# Side-chain edits in an antibody Fv against a DUF1918 protein

The target was a DUF1918 domain-containing protein from Streptomyces.

Target sequence: MATDGIRSRITVDGEEFEVVQPPDSPGSYELTWVSGRDPQYGFAFRTHPPAPLGRAELEETVRDFLAQVDPATGYIE

Starting Fv, with heavy and light chains each numbered sequentially: VH: QVQLLQGGAGLLKPSETLSLTCAVYGGVFDESLVSWIRQPPGKGLEWIGEILESEITNYNPSLESRISISVDTSKNQVFLRVRFVTAADTAVYFCSGVPNRDSGPEAEEIWGQGTMVTVSS VL: DIVMTQSPLSLPVTPGEPASISCRSSQSYKNFKWIDVIVWYLQKPGQAPHLLIYLNRFRASGVPGRFSGSGSGTDFTLKISRVEVEDVGVYYCMQAFDDHFTFGQGTKLEIK

A model of the two together, with the target as the first chain:
């Protein structure tokens, strides 16, 4: 029964994401795009140094993801 | 101010084990994450591996079979071992870490001074 | 395996002029889309590297405003708006792949 790390929610430009930070991989982020066309789709990354990201940093990363999504499919192809 | 001080032998013969230390000076590095990086003379940087808060290690896949990273928390020291060295392991070896992770990634990343390791032929 | 490709490898500049360094990554594949995030380092002559830019574009503490990072996807750029003599050294990009990190080959910035 391992906890899946820190879980939170963030809204960026009207889109909602569930954010998971795994407990054994500092600097890693997994974001599920729950308001997207496929609510199980999303993205992951790992930053360095592995300190916690501030809200502005996380929002910019989300915007980078959203800018790459093909609006016709709802995915990065 | 917190610093990382490196130690260990700098001259080795082929097949020996390289042993380096990285120690915290001027403070406490209790929950530090420490990485090891090397740089052959005149060449670029190569990431070797890291040790994380729970003593979980991640290693460069090309070196994984020969390296180990460990910590002695009672001495505030992190160790790097590289087994079966060859001339290709000749490099300056650095340790780096983040002593205050509460300040986010913009926080100070600290590097040790580097240790030149030469493997003779 | 991810390859980080920097260009140029050597960059002679005149002080006061701009400089630009590229870093390109190969992509990885997952059910989730892996997003490449780049760190930039400067290694001045005779020194250990130090952090310049993290998360593609955020300046580390104490880094002058003439340094900026940009890019997303697989193509990333470090720019220096007006090069100063103290900026000489080798610039490296770095990013994570799975559970390990990879550096680019380095770009040596020199004064002409």
């Amino acid at each position: 029964m391992a906890t899946d790390g820190i879980r939170s929610r963030i809204t960026v430009d009207g889109e909602e994401f569930e954010v998971v930070q795994p407990p054994d991989s500092p600097g890693s982020y997994e974001l599920t795009w729950v308001s997207g066309r496929d609510p199980q789709y999303g993205f992951a990354f790992r930053t360095h140094p592995p300190a916690p990201l501030g809200r502005a940093e996380l929002e910019e990363t989300v915007r980078d993801f959203l800018a790459q999504v093909d609006p016709a499919t709802g995915y990065i192809e | 101010q917190v610093q990382l001080l490196q130690g260990g032998a700098g001259l080795l013969k082929p097949s020996e084990t390289l042993s380096l230390t990285c120690a915290v000076y001027g403070g406490v590095f209790d929950e530090s994450l420490v990485s090891w990086i090397r740089q052959p003379p005149g060449k670029g940087l190569e990431w070797i591996g890291e040790i994380l808060e729970s003593e979980i290690t991640n290693y460069n896949p090309s070196l994984e079979s020969r390296i180990s990273i460990s910590v002695d928390t009672s001495k505030n020291q992190v160790f790097l071992r590289v087994r079966f060295v060859t001339a290709a392991d000749t490099a300056v070896y650095f340790c780096s870490g983040v002593p205050n992770r509460d300040s986010g990634p913009e926080a100070e990343e600290i590097w040790g001074q580097g240790t030149m390791v030469t493997v003779s032929s | 395996d991810i390859v980080m490709t920097q260009s140029p490898l050597s960059l002679p500049v005149t002080p006061g002029e701009p400089a630009s360094i590229s870093c390109r990554s190969s992509q990885s594949y997952k059910n989730f889309k892996w997003i490449d995030v780049i760190v930039w380092y400067l290694q001045k002559p005779g020194q250990a590297p130090h952090l310049l830019i993290y998360l593609n574009r955020f300046r580390a503490s104490g880094v002058p405003g003439r340094f900026s990072g940009s890019g997303s996807g697989t193509d990333f750029t470090l720019k220096i708006s007006r090069v100063e003599v103290e900026d000489v050294g080798v610039y490296y990009c770095m990013q994570a792949f799975d559970d390990h990190f990879t550096f680019g080959q380095g770009t040596k910035l020199e004064i002409k």

Nothing was measured; all structures and binding outcomes here are computational predictions.

(1) Heavy P105S + light F58H replaced a proline grazing target Pro52, Leu53 and Glu57 and a CDR-L2 phenylalanine resting on target Glu57 and Glu60. Introducing the pair decreased predicted affinity, so the starting design remained the parent. The serine made no lasting contact, the histidine only brushed the glutamates, and light Tyr54 lost target Glu57. Thinner packing against this helix was a plausible cause.

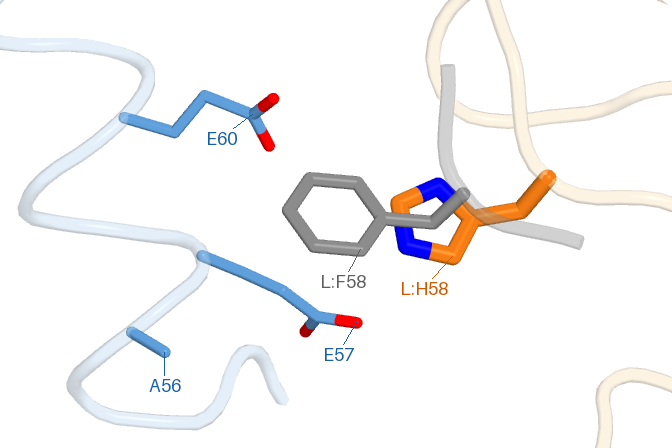
Light F58H (old side chain gray, new orange) beside target Ala56, Glu57 and Glu60 (blue). In every panel, a dashed line is a polar contact in that particular model; the text follows the consensus of the predictions, so the two can differ.

(2) Light N31D + V37L altered two CDR-L1 residues, an asparagine without steady contact and a valine against target Phe45. The predicted verdict was essentially unchanged binding, and the parent was kept. The aspartate stayed clear of the target, while the leucine still met Phe45, suggesting room for a larger hydrophobic side chain.

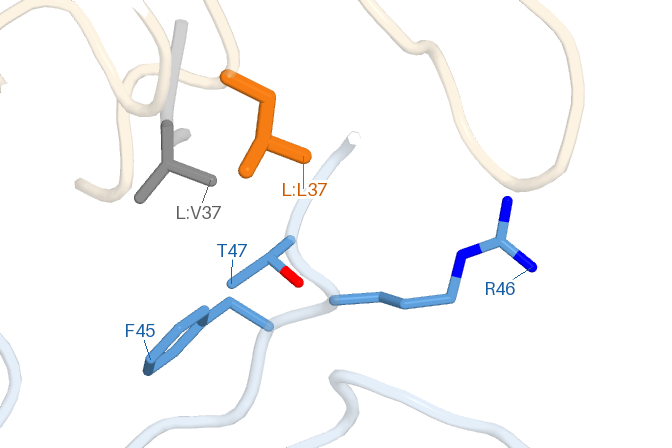
Light V37L beside target Phe45, Arg46 and Thr47.

(3) Light F58Y + F101H changed the ring on target Glu57 and Glu60 and a CDR-L3 ring on target Arg46 and His48. This variant was predicted to stick less well than the parent. The tyrosine retained only Glu57, and the histidine scarcely reached His48, so reduced packing at either site could have been responsible.

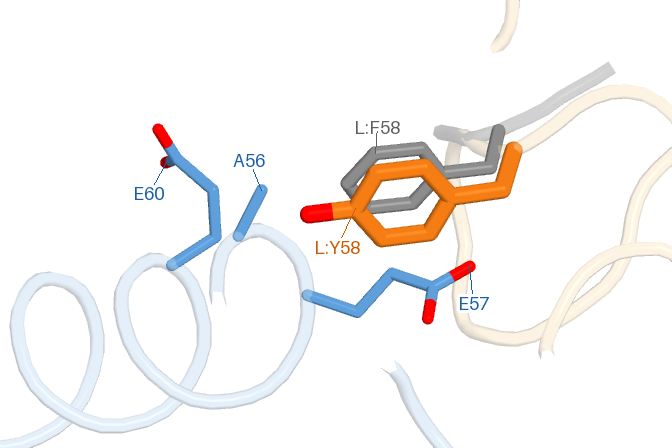
Light F58Y beside target Ala56, Glu57 and Glu60.

(4) Heavy E109N + light M94V replaced a CDR-H3 glutamate, which hydrogen-bonded to target His48 and lay against Pro49, and a CDR-L3 methionine that also touched His48. Modelled binding worsened. The asparagine kept only Pro49 and the shorter valine lost contact, probably leaving His48 less well held.

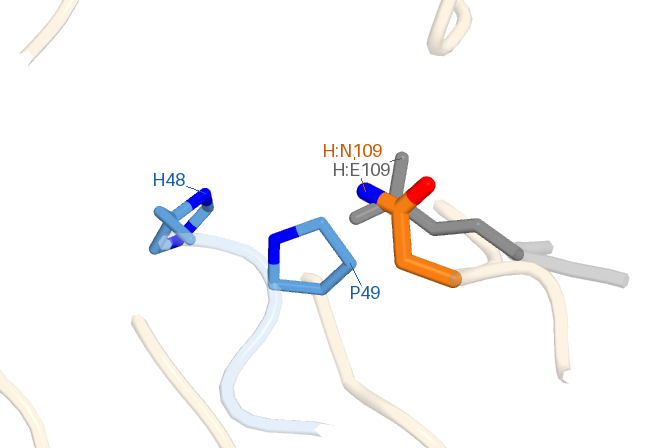
Heavy E109N beside target His48 and Pro49.

(5) Heavy E50G + light L55P exchanged a CDR-H2 glutamate salt-bridged to target Arg46 and a CDR-L2 leucine against target Leu53 and Glu57. Introducing them greatly decreased predicted affinity. The complex could not be modelled reliably, so the reason was uncertain, although glycine cannot form a salt bridge and proline may distort a loop.

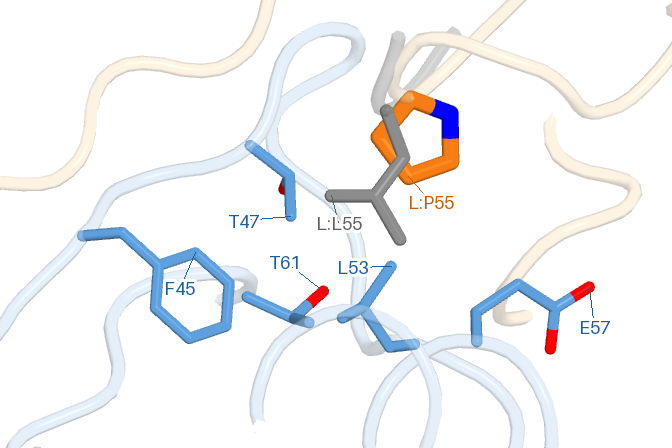
Light L55P with target Phe45, Leu53 and Glu57.

(6) Heavy E109T + light A96S changed the glutamate bonded to target His48 and a CDR-L3 alanine against target Arg46. The computed verdict was roughly unchanged binding, and neither edit was retained. The threonine lost the His48 bond, while the serine hydroxyl bonded to the Arg46 backbone. One change may have offset the other.

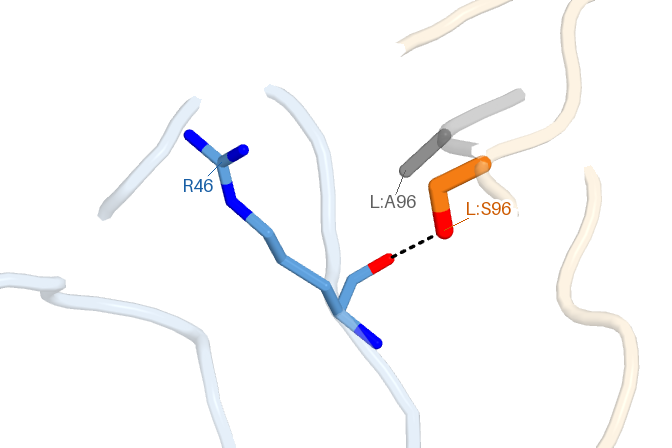
Light A96S beside target Arg46.

(7) Heavy L33M + light Y54T replaced a CDR-H1 leucine touching target Pro26 and Pro50 and a framework tyrosine hydrogen-bonded to target Glu57. The variant was expected to stick about as well as the parent, which was kept. The methionine retained Pro50 and the threonine bonded to the backbone of target His48, perhaps compensating for the contacts surrendered.

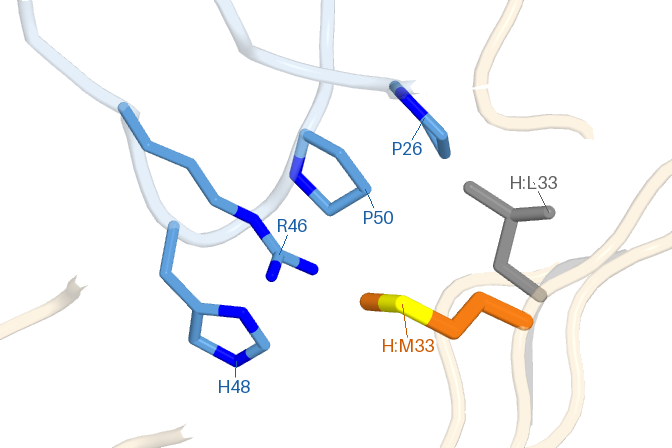
Heavy L33M beside target Pro26, Arg46, His48 and Pro50.

(8) Light V37Y + F58R altered the valine on target Phe45 and the phenylalanine on target Glu57 and Glu60. Predicted binding held, and the parent stayed. The tyrosine additionally reached target Thr61 and hydrogen-bonded to Asp64, while the arginine formed salt bridges with both glutamates. Light Tyr54 lost target Glu57, however, and this loss or the cost of desolvating charges may have cancelled the gains.

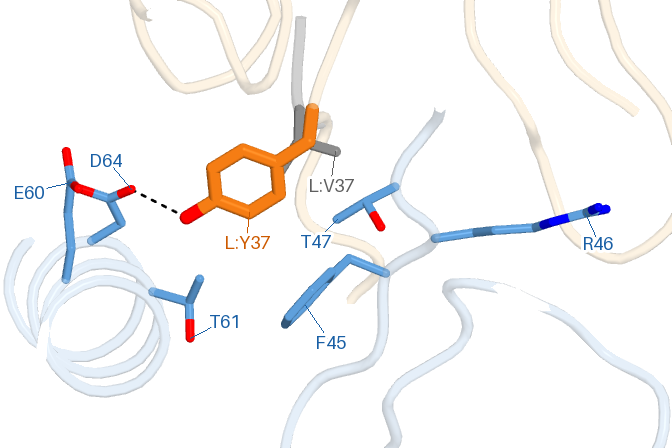
Light V37Y beside target Phe45, Thr61 and Asp64.

(9) Heavy L33R + light V37I changed the leucine on target Pro26 and Pro50 and the valine on target Phe45. Introducing them decreased predicted affinity, and no dependable binding geometry emerged. Since light position 37 had accepted leucine and tyrosine, the likelier cause was a positive charge placed by the target's nonpolar prolines.

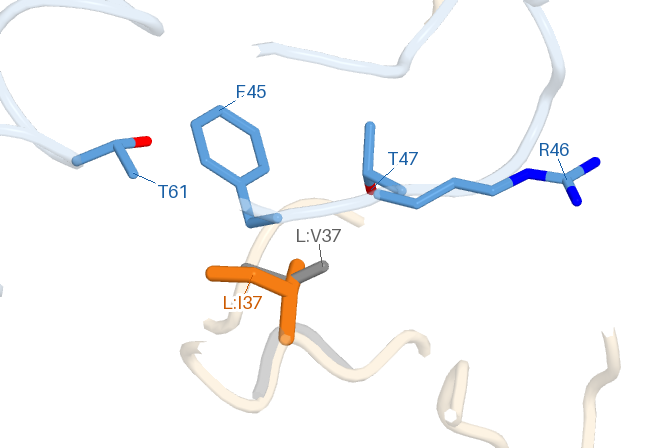
Light V37I with target Phe45, Arg46, Thr47 and Thr61.

(10) Heavy E109K + light V37L replaced the glutamate on target His48 and Pro49 and the valine on target Phe45. The predicted verdict was greatly reduced binding. The binder's placement was too uncertain to assign contacts, but the same leucine had been tolerated in variant 2, which pointed to the charge reversal.

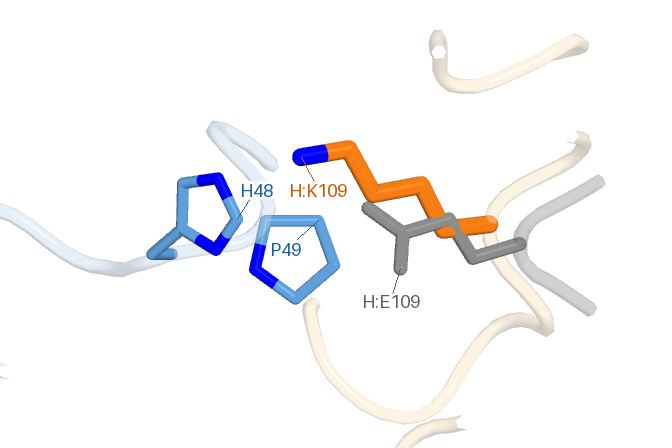
Heavy E109K with target His48 and Pro49.

(11) Heavy L33Y + light Y29F exchanged the leucine on target Pro26 and Pro50 and a CDR-L1 tyrosine lacking steady contact. The variant was predicted to stick better than the parent and took its place. Heavy Tyr33 lay against target His48 and Pro50, whereas light Phe29 made no lasting contact. The binder also shifted, bringing light Trp34 to target Phe43, Gln68 and Ile76. Aromatic packing against histidine and proline plausibly helped, but neither edit was tested alone.

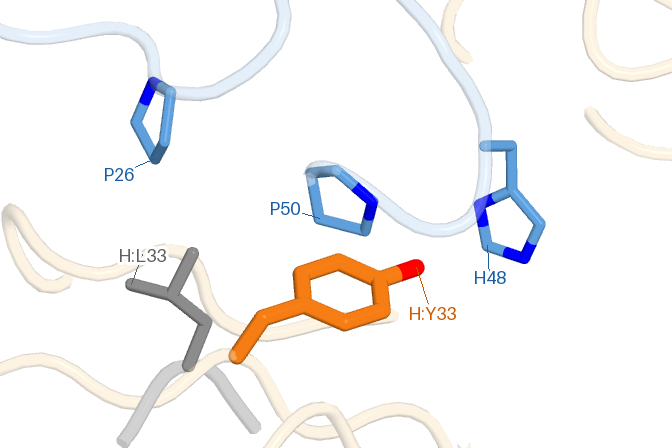
Heavy L33Y beside target Pro26, His48 and Pro50.

(12) Light K33M + R57Y changed a CDR-L1 lysine grazing target Ala44 and a CDR-L2 arginine that touched target Glu60 and formed a salt bridge with Asp64. Modelled binding worsened relative to the new parent. The methionine gained a backbone hydrogen bond with Ala44, but the tyrosine kept only Glu60. Removing a positive charge from beside this acidic helix was the likely cost.

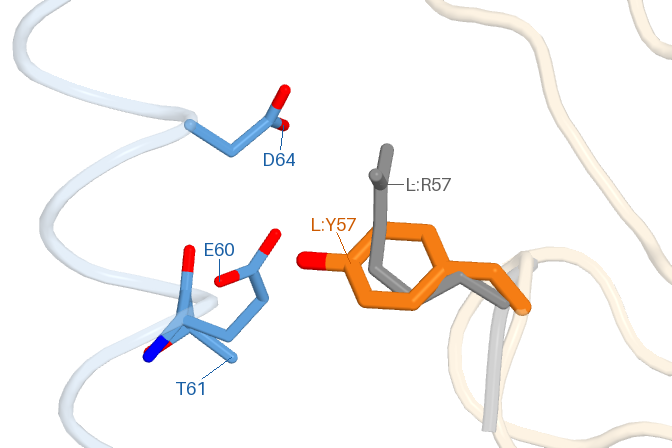
Light R57Y beside target Glu60, Thr61 and Asp64.

(13) Heavy Y33R + light I35V replaced the tyrosine on target His48 and Pro50 and a CDR-L1 isoleucine on target Phe43, Phe45 and Thr61. Introducing them sharply decreased predicted affinity. The arginine hydrogen-bonded to His48 but sat near target Arg46, and the smaller valine retained only Phe43. Charge repulsion and lost hydrophobic packing may both have contributed.

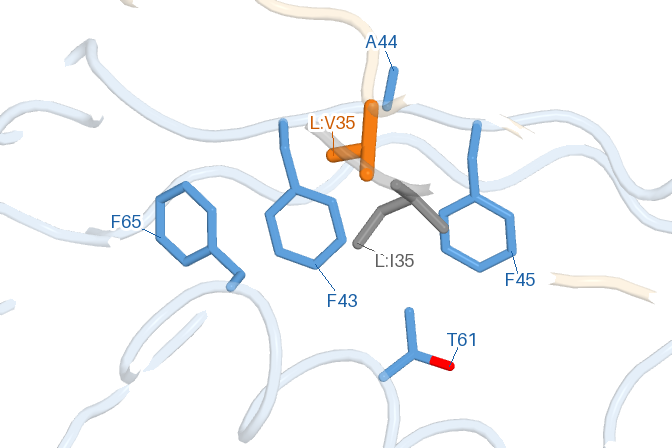
Light I35V beside target Phe43, Phe45 and Thr61.

(14) Heavy E109D + light F58Y altered the glutamate bonded to target His48 and the phenylalanine on target Glu57 and Glu60. The computed verdict was much weaker binding. Although the tyrosine hydrogen-bonded to Glu60, the aspartate lost His48, apparently being too short. The contacts did not explain why the decline was so large.

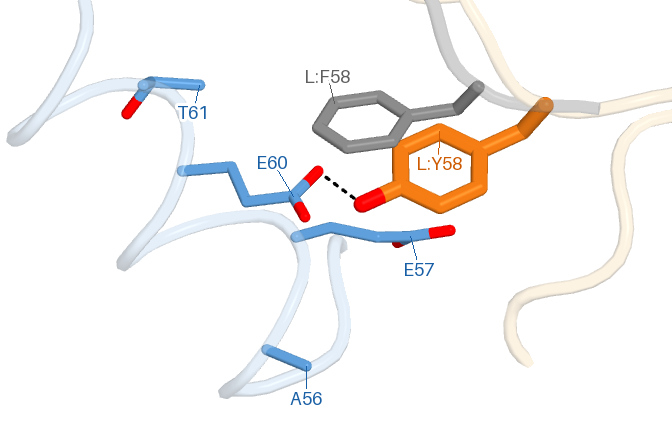
Light F58Y beside target Glu57, Glu60 and Thr61.

(15) Heavy E109D + light F29Y changed the same glutamate and returned the noncontacting phenylalanine to tyrosine. The variant was predicted to stick less well than the parent. Neither new residue touched the target steadily, again suggesting that charge could not substitute for reach, though the reversion may also have mattered.

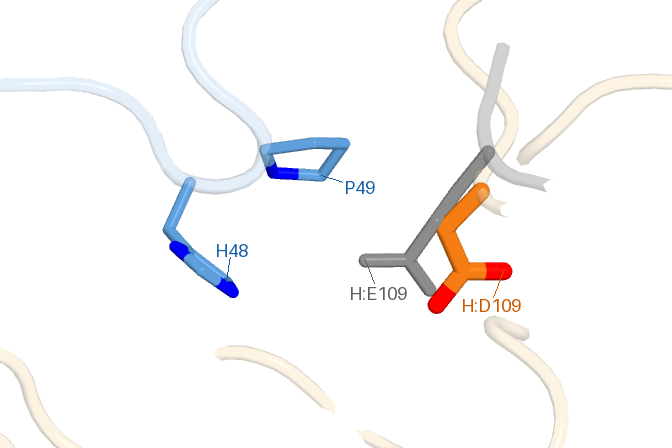
Heavy E109D beside target His48 and Pro49.

(16) Heavy E109P + light I35M replaced the glutamate on target His48 and Pro49 and the isoleucine on target Phe43, Phe45 and Thr61. Predicted binding worsened. The binder shifted, and the methionine gave up Phe45 while gaining target Asp64, Phe65 and a backbone bond with Ala44. The proline kept only Pro49, and heavy Tyr33 also left His48, so a looser hold on that histidine may have outweighed the gains.

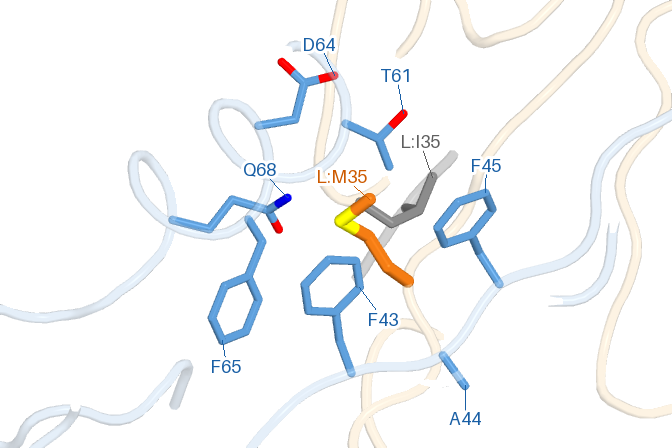
Light I35M beside target Phe43, Ala44, Thr61, Asp64 and Phe65.

(17) Heavy G104P + light K33N changed a CDR-H3 glycine without steady contact and the lysine grazing target Ala44. Introducing them increased predicted affinity, and both were carried forward. The proline brushed target Pro52, and the asparagine formed a backbone-to-backbone hydrogen bond with Ala44. Light Lys30 took over target Gln68 and Ile76 from light Trp34, which settled on Ala44. A stiffer CDR-H3 or a better-seated CDR-L1 could have explained the gain, but their shares were not separated.

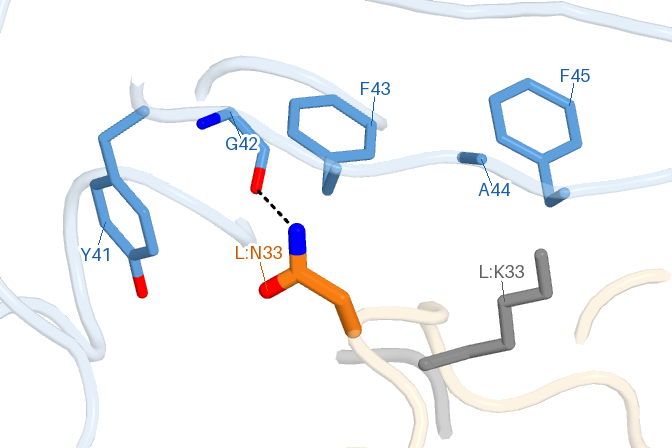
Light K33N beside target Tyr41, Gly42, Phe43, Ala44 and Phe45.

The best design was variant 17, carrying heavy L33Y + G104P and light Y29F + K33N. Its predicted binding was far better than that of the starting design, although its interface was modelled with only moderate confidence.

Final sequence: VH: QVQLLQGGAGLLKPSETLSLTCAVYGGVFDESYVSWIRQPPGKGLEWIGEILESEITNYNPSLESRISISVDTSKNQVFLRVRFVTAADTAVYFCSGVPNRDSPPEAEEIWGQGTMVTVSS VL: DIVMTQSPLSLPVTPGEPASISCRSSQSFKNFNWIDVIVWYLQKPGQAPHLLIYLNRFRASGVPGRFSGSGSGTDFTLKISRVEVEDVGVYYCMQAFDDHFTFGQGTKLEIK

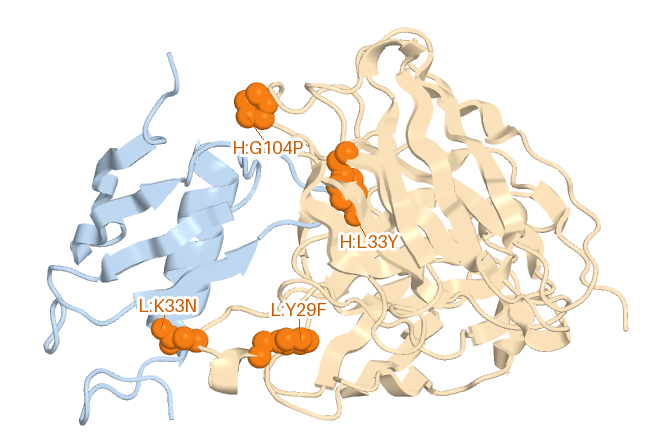
The final complex, with the target pale blue, the binder pale orange and side chains differing from the start as orange spheres.

Overall, the predictions favored enclosing target His48, Pro49 and Pro50, with an aromatic ring at heavy position 33, a glutamate long enough to hydrogen-bond at heavy 109, and hydrophobic light Met94 and Phe101. Along the target strand from Phe43 to Arg46, they favored bulky nonpolar light Trp34 and Ile35, backbone pairing with Ala44 through light positions 33 and 35, and acidic heavy Glu50 opposite Arg46. The target's acidic helix was best matched by positively charged light Arg57 alongside light Leu55 and Phe58, while light position 37 appeared permissive.

The predictions disfavored variants with arginine at heavy 33, lysine or aspartate at heavy 109, or tyrosine at light 57 or 58, as well as the combination of heavy Gly50 with light Pro55. Because every variant carried two edits, these preferences at single positions remained inferences.